# Interface mutations in a minibinder against a DUF2617 domain-containing protein

The target is a DUF2617 domain-containing protein.

Target sequence: MTDPDPHLIDPALLPTPFTAAEIRDAIGNGTTIHLLLEGPDGPLGEHVNRYHDVDDEGATLDRWSVEDPKAVVSNRVTWLELQGHSAFDPETTSVSTVSLTTPLGALTCRRYDTVDGVFWFSVDHPGMPVQFESDGLRTTVLSIERD

Starting binder sequence: MKLKLKAPPLEEGEYSLSNGYKVKLKSDSVEIDGVVYPITEEDLEKLDKEGRIELKDGEIVIILRENEKGEEIAVVFIVKPWSLNVFRFRVERE

The predicted pose of the binder on its target:
Amino acid sequence: MTDPDPHLIDPALLPTPFTAAEIRDAIGNGTTIHLLLEGPDGPLGEHVNRYHDVDDEGATLDRWSVEDPKAVVSNRVTWLELQGHSAFDPETTSVSTVSLTTPLGALTCRRYDTVDGVFWFSVDHPGMPVQFESDGLRTTVLSIERD
Amino acid sequence: MKLKLKAPPLEEGEYSLSNGYKVKLKSDSVEIDGVVYPITEEDLEKLDKEGRIELKDGEIVIILRENEKGEEIAVVFIVKPWSLNVFRFRVERE
């Protein structure tokens, strides 16, 4: 019996760029991520993803638009669910390594070209993609602040 | 008093998506890019009483709140793994 690969959450899908444990360690006791949403004609707004109330299984994720911070979407998430968001179909996904200039700096990224969009994951920032494009829109991480 | 949701979006500062991502909100449904998600009478009562409902297993969240002008609005979130799309609609009450 071989040891399971923690990057493989489904044998029908590609290995994920990060494991649940790597995402948990990156979030730590809590993390706030600021995001920019852009369309073809320029910026559309900023959003915040805030992880807090962290335990071994997961965290509370609060999300809001900077323009309307009283309207908050809040839900409990597990580290395994967060890992699963980057499990893509091998038949329709190409993976490459690229250099990407971002507000976080120049980053070496694993780039996933999928039917749902393009996603750039940086080994320096386990978790969500540091940039992604979907439905003609681009989302870019502006900053990551750890508690 | 009955809560009545009304389209279209009504105010400066609303988010709009340049790719034609369209949301239509009524008392009995929300339509997202042509796909209709029902809002049941129970959902509407929960929205009125609690100020928040979820549809499609949490992928669509609707919240009632007051804007900066003191007007009641409905805020529709389309919840994605890492981001949100946000739309604002006026609320009428009968």
């Amino acid at each position: 019996m071989t040891d399971p690969d923690p990057h493989l959450i489904d044998p029908a899908l590609l290995p994920t760029p990060f494991t649940a444990a790597e995402i948990r360690d990156a979030i730590g006791n809590g993390t706030t991520i600021h995001l920019l949403l852009e369309g073809p004609d320029g910026p559309l707004g900023e959003h915040v993803n805030r992880y807090h109330d962290v335990d071994d299984e997961g965290a509370t994720l609060d999300r809001w638009s900077v323009e309307d911070p009283k309207a908050v979407v809040s839900n409990r998430v597990t580290w395994l669910e967060l890992q699963g968001h980057s499990a893509f179909d091998p038949e329709t996904t190409s993976v490459s390594t690229v250099s990407l200039t971002t507000p976080l700096g120049a980053l070496t990224c694993r780039r996933y070209d999928t039917v749902d969009g393009v996603f750039w994951f940086s080994v320096d920032h386990p978790g969500m993609p540091v940039q992604f494009e979907s439905d003609g829109l681009r989302t870019t991480v502006l900053s990551i602040e750890r508690d | 008093m009955k809560l009545k949701l009304k389209a279209p979006p009504l105010e400066e500062g609303e988010y709009s998506l340049s790719n034609g991502y369209k949301v239509k909100l009524k008392s009995d449904s929300v339509e997202i890019d042509g796909v209709v998600y029902p809002i049941t009478e129970e959902d509407l009562e929960k929205l009125d009483k609690e100020g928040r409902i979820e549809l499609k297993d949490g992928e669509i969240v609707i919240i009632l709140r007051e804007n900066e002008k003191g007007e009641e609005i409905a805020v529709v979130f389309i919840v994605k793994p890492w981001s949100l799309n946000v739309f604002r609609f006026r609320v009428e009450r009968e």

Every structure and binding outcome here comes from prediction rather than measurement.

## Binder strands 6 to 8 and the loop at 80–83

In round 1, the V75->P variant is predicted to perform far worse against the target than the starting sequence, which remains the working design. V75, in strand 7, only grazes target D68, and the proline variant cannot be placed reliably. Proline lacks a backbone NH and suits strands poorly, so damage to the binder's sheet is a plausible cause.

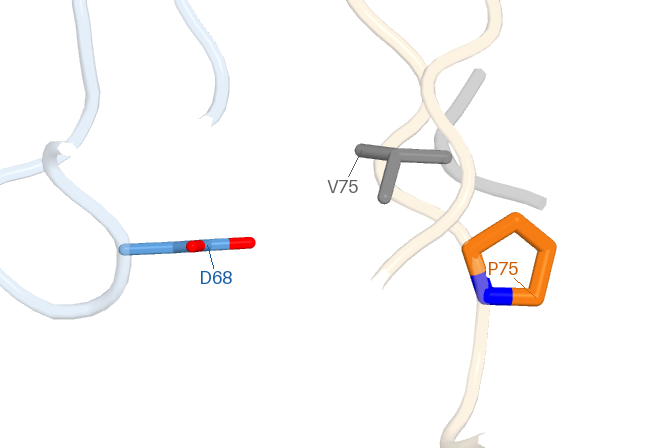
V75->P near target D68, overlaid on the earlier pose, with the old side chain gray, the new one orange and target residues blue. These views use one predicted model apiece and draw its polar contacts as dashes; the description keeps to bonds found in a majority of the models.

In round 2, the V61->T variant, set against the working design, is a weaker predicted binder. V61, in strand 6, rests against target V73, whereas the variant's binding mode is uncertain. Threonine has a similar shape but trades a methyl group for a hydroxyl, which suggests that this contact prefers a nonpolar partner.

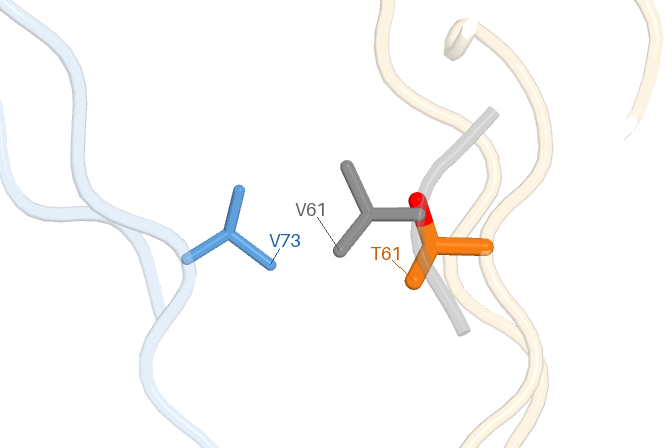
V61->T beside target V73.

Round 3 evaluates Y15->H, P81->Y, S83->W and N85->Y together, and the result is modelled as a far looser binder. Beforehand, loop residue P81 touches target H85 and forms a backbone hydrogen bond with target R63, while binder S83 and N85 make marginal contact and Y15 nothing persistent. No dependable pose remains. The added aromatic bulk may crowd the interface, but no mutation can be blamed individually.

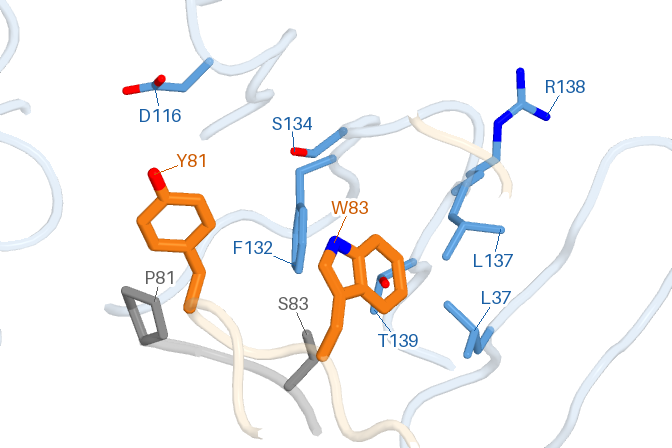
S83->W and P81->Y overlaid on the earlier pose, with target residues including L37, F132, L137 and T139.

The L84->M variant of round 4 is about the same as the working design in predicted binding. L84, in strand 8, lies against target R63, W64 and V73. Methionine keeps R63 and W64 but loses V73, and binder S83 gains a backbone hydrogen bond to R63. A flexible hydrophobic substitute appears acceptable, though leucine is retained.

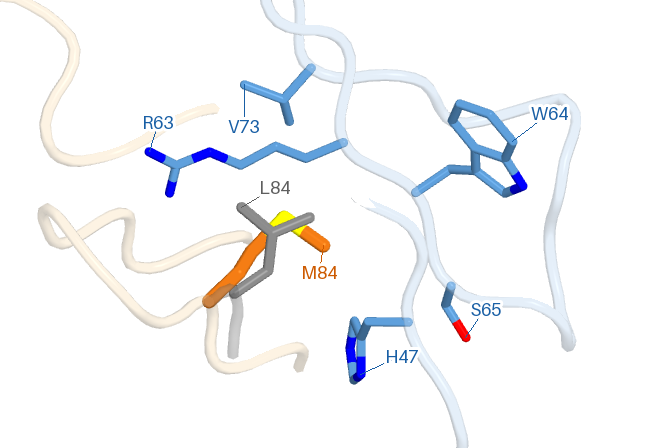
L84->M among target H47, R63, W64, S65 and V73.

As a result of P81->G in round 5, predicted affinity decreases sharply. Proline's contacts with target R63 and H85 give way to a poorly defined complex. Glycine offers no side chain to H85 and frees the backbone, either of which could unsettle this loop.

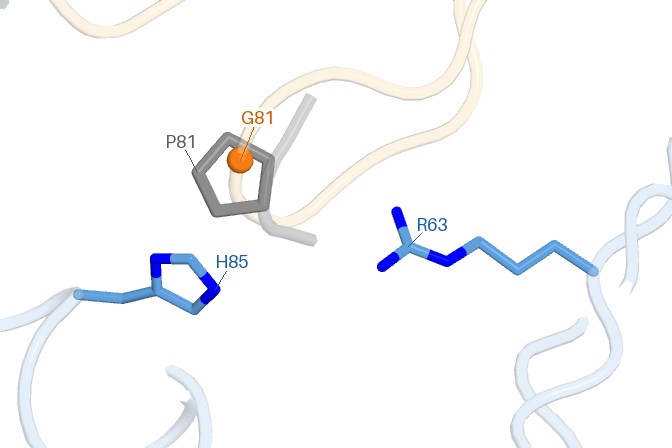
P81->G with target R63 and H85.

For the K80->T variant in round 6, the modelled interface binds worse. Threonine preserves this loop position's backbone hydrogen bond to target R63 but loses lysine's salt bridge to target D135. The binder also shifts: its R65 leaves target D68, its S83 hydrogen-bonds to target H47, and its R88 pairs with target E67. These gains apparently do not offset the losses.

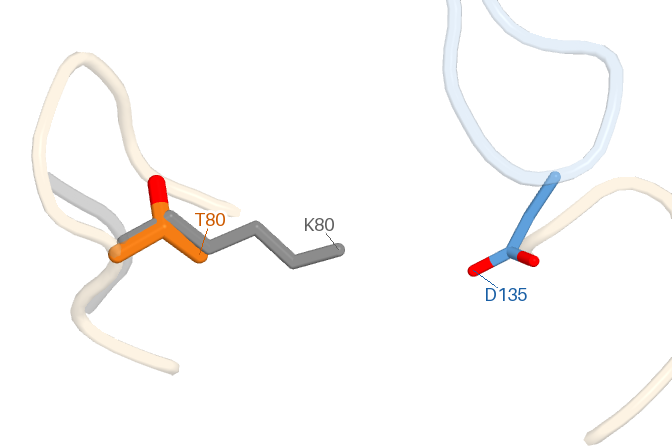
K80->T near target D135.

In round 7, the L84->K variant is predicted to perform far worse than the working design. Leucine's seat against target R63, W64 and V73 is replaced by no credible arrangement. Since methionine is tolerated, the likely difficulty is a positive charge in a closely packed site beside R63.

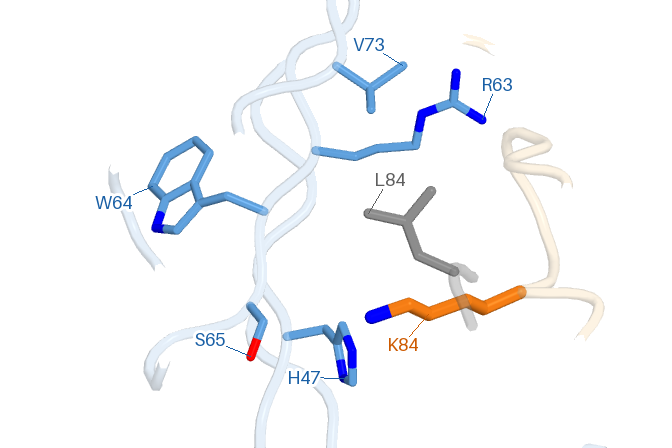
L84->K among target H47, R63, W64, S65 and V73.

## The loops facing target D135 and H85

Set against the working design, the K80->Y variant of round 8 is a much weaker predicted binder, with no well-defined position on the target. Like threonine, tyrosine cannot form a salt bridge with target D135. Its larger penalty may reflect a bulky ring disturbing the loop's backbone bond to target R63.

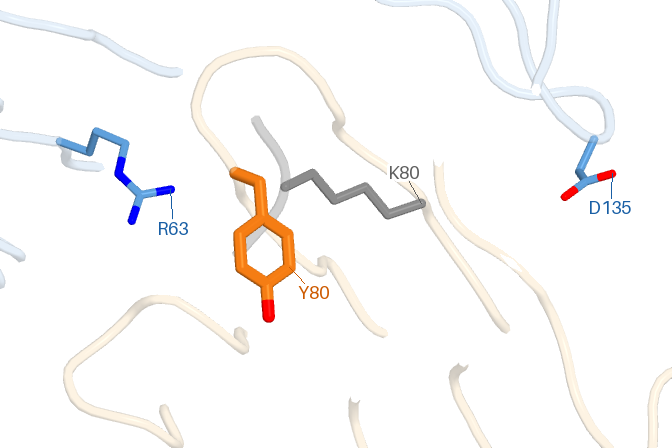
K80->Y with target R63 and D135.

Round 9 evaluates N19->T, and the result is computed to bind about as tightly as the working design. In its loop, N19 only skims target D135 and L137. Threonine settles against L137, plausibly through its methyl group, and binder V75 meets target A71. The added contacts bring no clear benefit, so asparagine stays.

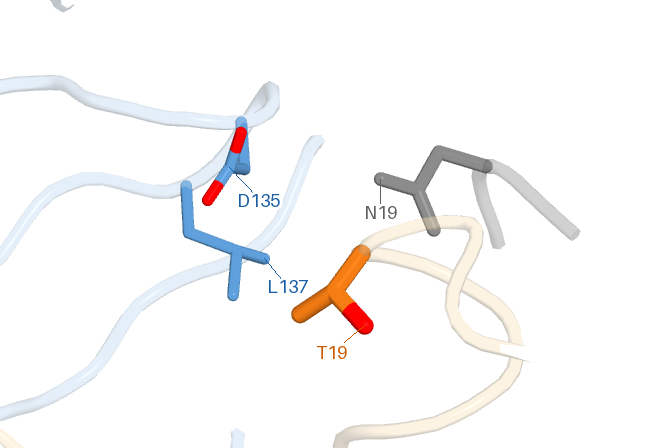
N19->T near target D135 and L137, with the old binder overlaid on the new pose.

The P81->K variant of round 10 is a far stronger predicted binder and becomes the working design. Lysine keeps the backbone hydrogen bond to target R63 and the contact with target H85, and adds a hydrogen bond to the H85 backbone. Its long chain and terminal amine probably let it both pack and reach a carbonyl. Elsewhere, binder R52 hydrogen-bonds to the backbone of target V72, and binder R88 gains a salt bridge with target E67.

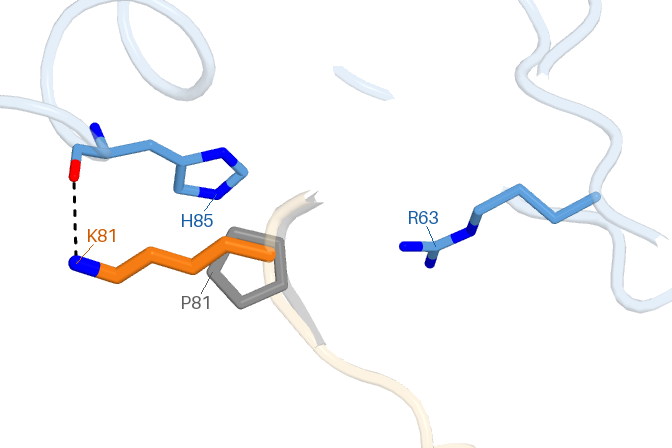
P81->K with target R63 and H85.

## The sheet facing target E67–V73, and the contact loops

As a result of V75->L in round 11, predicted affinity increases, and the mutation joins K81 in the working design. Where valine scarcely reaches target D68, leucine lies against it. The extra length seems to close a gap between strand 7 and this target loop.

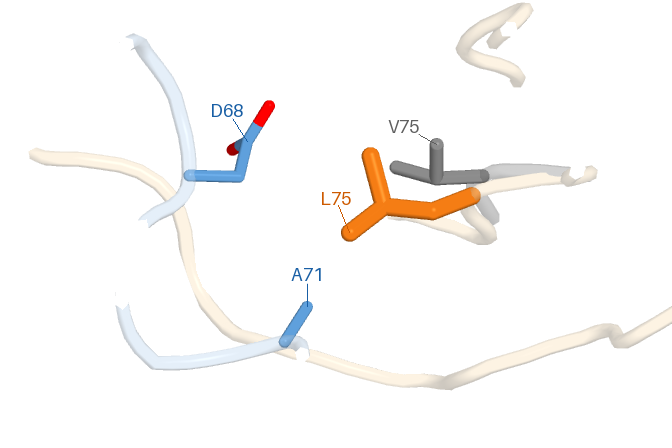
V75->L beside target D68 and A71.

For the round 12 variant, carrying N19->M, K81->N, W82->E and R88->S, the modelled interface binds far worse. In the working design, W82 nestles among target H85, F119, F121, M128, P129 and F132. Binder N19 contacts target P40 and D135, K81 engages target H85, and R88 bonds with target S65, E67 and D68. The variant has no trustworthy pose. A carboxylate in tryptophan's largely hydrophobic pocket is a likely liability, although this round does not isolate it.

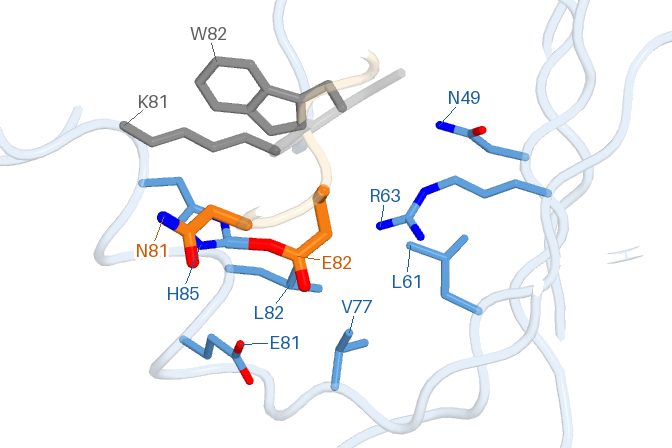
W82->E and K81->N with target residues including N49, R63 and H85.

In round 13, the variant combining S18->E, G20->P, R65->A and R88->E is predicted to perform far worse. Binder S18 loses its hydrogen bond to target D41, while P20 gains contact with target L137. On the sheet, A65 gives up the salt bridge to target D68, and E88 disengages from target S65, E67 and D68. Binder K80 also loses its pairing with target D135. Lost charge complementarity is a reasonable explanation for the combined result.

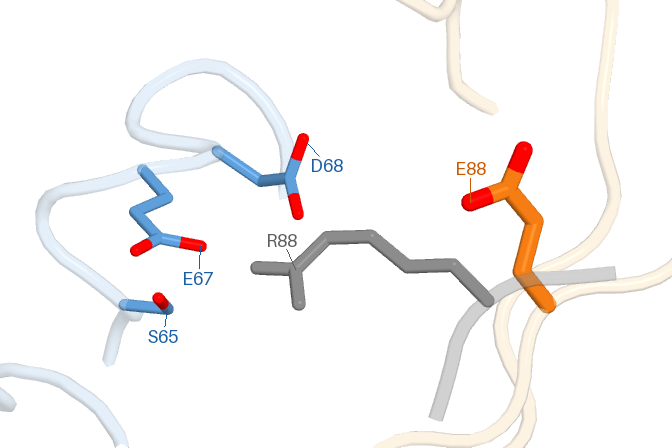
R88->E opposite target S65, E67 and D68.

The round 14 variant, with R52->E, V61->L, F77->A and L84->I, is a much weaker predicted binder than the working design. The original residues converge on one target segment: binder R52 bonds to the V72 backbone, and binder V61, F77 and L84 all touch V73. The variant cannot be positioned with confidence. Reversing a charge, removing a ring and reshaping aliphatic side chains may jointly spoil that fit.

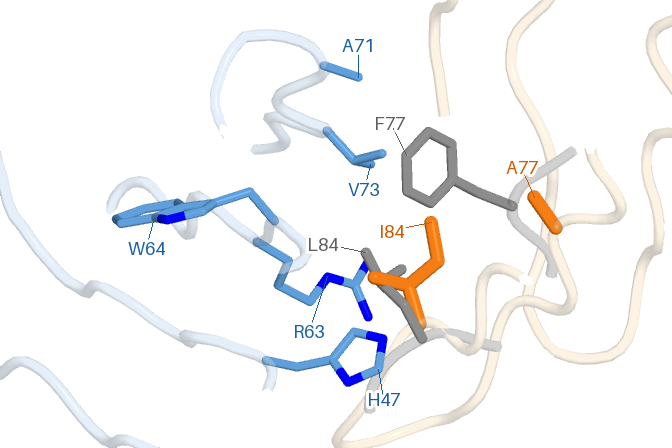
L84->I and F77->A with target H47, R63, W64, A71 and V73.

Round 15 evaluates L17->S, which is expected to bind about as tightly as the working design and is not kept. Serine gives up this loop leucine's contacts with target L44 and L137. Meanwhile, binder Y21 hydrogen-bonds to target D135, and binder W82 meets target S86. The leucine contacts seem either dispensable or compensated.

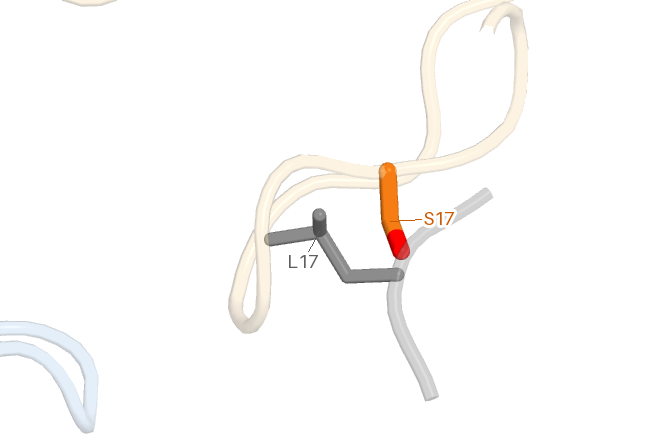
L17->S, with the old binder overlaid on the new pose and no target residue near enough to draw.

The K81->D variant of round 16 is a far weaker predicted binder. Lysine's packing and hydrogen bond with target H85 give way to an unresolved binding mode. Aspartate is short and its charged side chain cannot donate a hydrogen bond, which supports a role for reach and donor chemistry. Because proline is accommodated without a donor, the negative charge may carry its own cost.

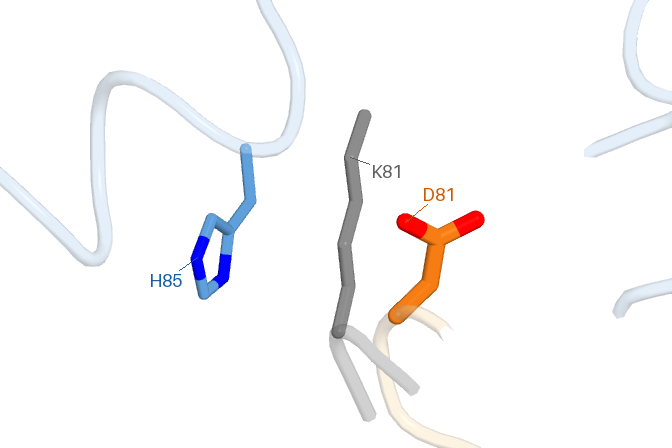
K81->D near target H85, overlaid on the earlier pose.

After L75->K in round 17, predicted affinity roughly holds, and leucine stays. Lysine replaces packing against target D68 with a salt bridge, but binder R88 loses its own bridge to that residue. Binder R65 gains contact with target A71, and binder N85 hydrogen-bonds to target D135. The new ion pair may simply substitute for the old one.

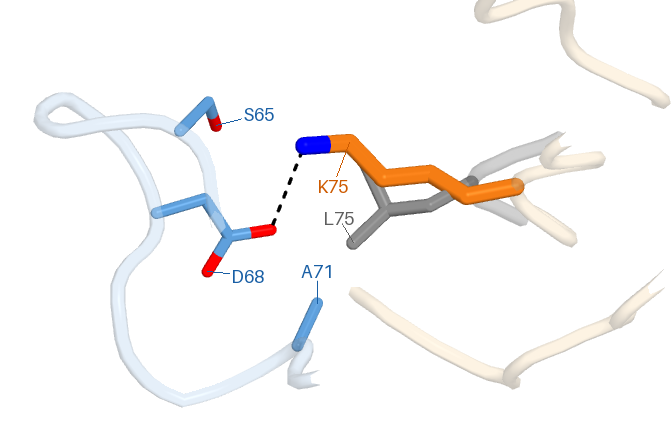
L75->K with target S65, D68 and A71.

For the round 18 variant, combining L17->R, F77->H, N85->H and R88->K, the modelled interface binds better, and all four mutations are kept. R17 relinquishes target L44 and L137, and H77 keeps target V73 but not A71. In strand 8, binder H85 turns a glancing contact with target L37 into packing, while K88 retains salt bridges to target E67 and D68 without the hydrogen bond to S65. Binder Y21 engages target D135 as K80 loses its bridge there, and K81 recovers a backbone hydrogen bond to target R63 that lapses after round 10. The gain belongs to the set, and these mixed changes point to no single cause.

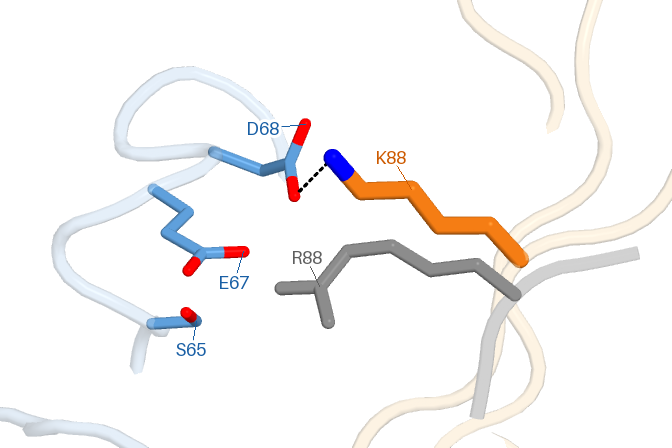
R88->K opposite target S65, E67 and D68.

## The whole interface

The best design overall is that of round 18, predicted to bind far better than the start. It carries L17->R, V75->L, F77->H, P81->K, N85->H and R88->K.

Final binder sequence: MKLKLKAPPLEEGEYSRSNGYKVKLKSDSVEIDGVVYPITEEDLEKLDKEGRIELKDGEIVIILRENEKGEEIALVHIVKKWSLHVFKFRVERE

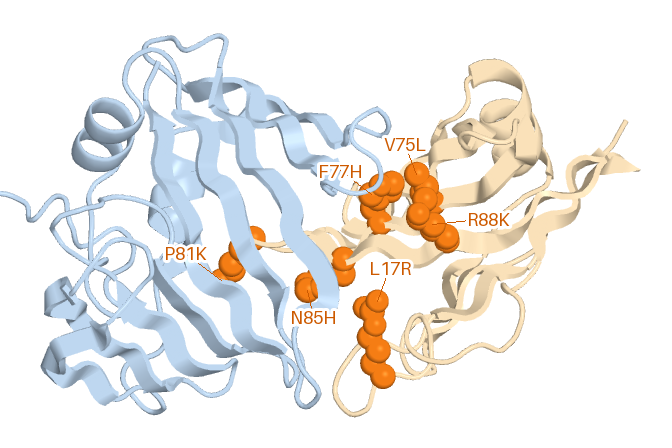
The final complex, with the target pale blue, the binder pale orange and side chains that differ from the start as orange spheres.

The predictions favor a binder loop at 80–82 that makes backbone hydrogen bonds with target R63 and N49. Lysine at 81, reaching the backbone of target H85, gives the largest predicted gain from a single mutation. Lysine also beats threonine and tyrosine at 80, although its salt bridge to target D135 is not essential. W82 fills the pocket around target F119, F121, M128 and F132, which argues for a large aromatic residue, though it is never changed alone.

On the binder's sheet, the predictions favor nonpolar side chains at 61 and 84, facing target V73 and W64 respectively, and one at 75 long enough to reach target D68, such as leucine or lysine. A basic residue at 88 complements target E67 and D68. Histidines at binder 77 and 85 are supported only in combination, while 17 and 19 tolerate the single substitutions tried.

The predictions disfavor proline at binder position 75, threonine at 61, lysine at 84, and glycine or aspartate at 81. With less certainty, because the evidence comes from combined mutations, they also argue against crowding aromatic residues around W82 or placing acidic side chains at 82 and 88.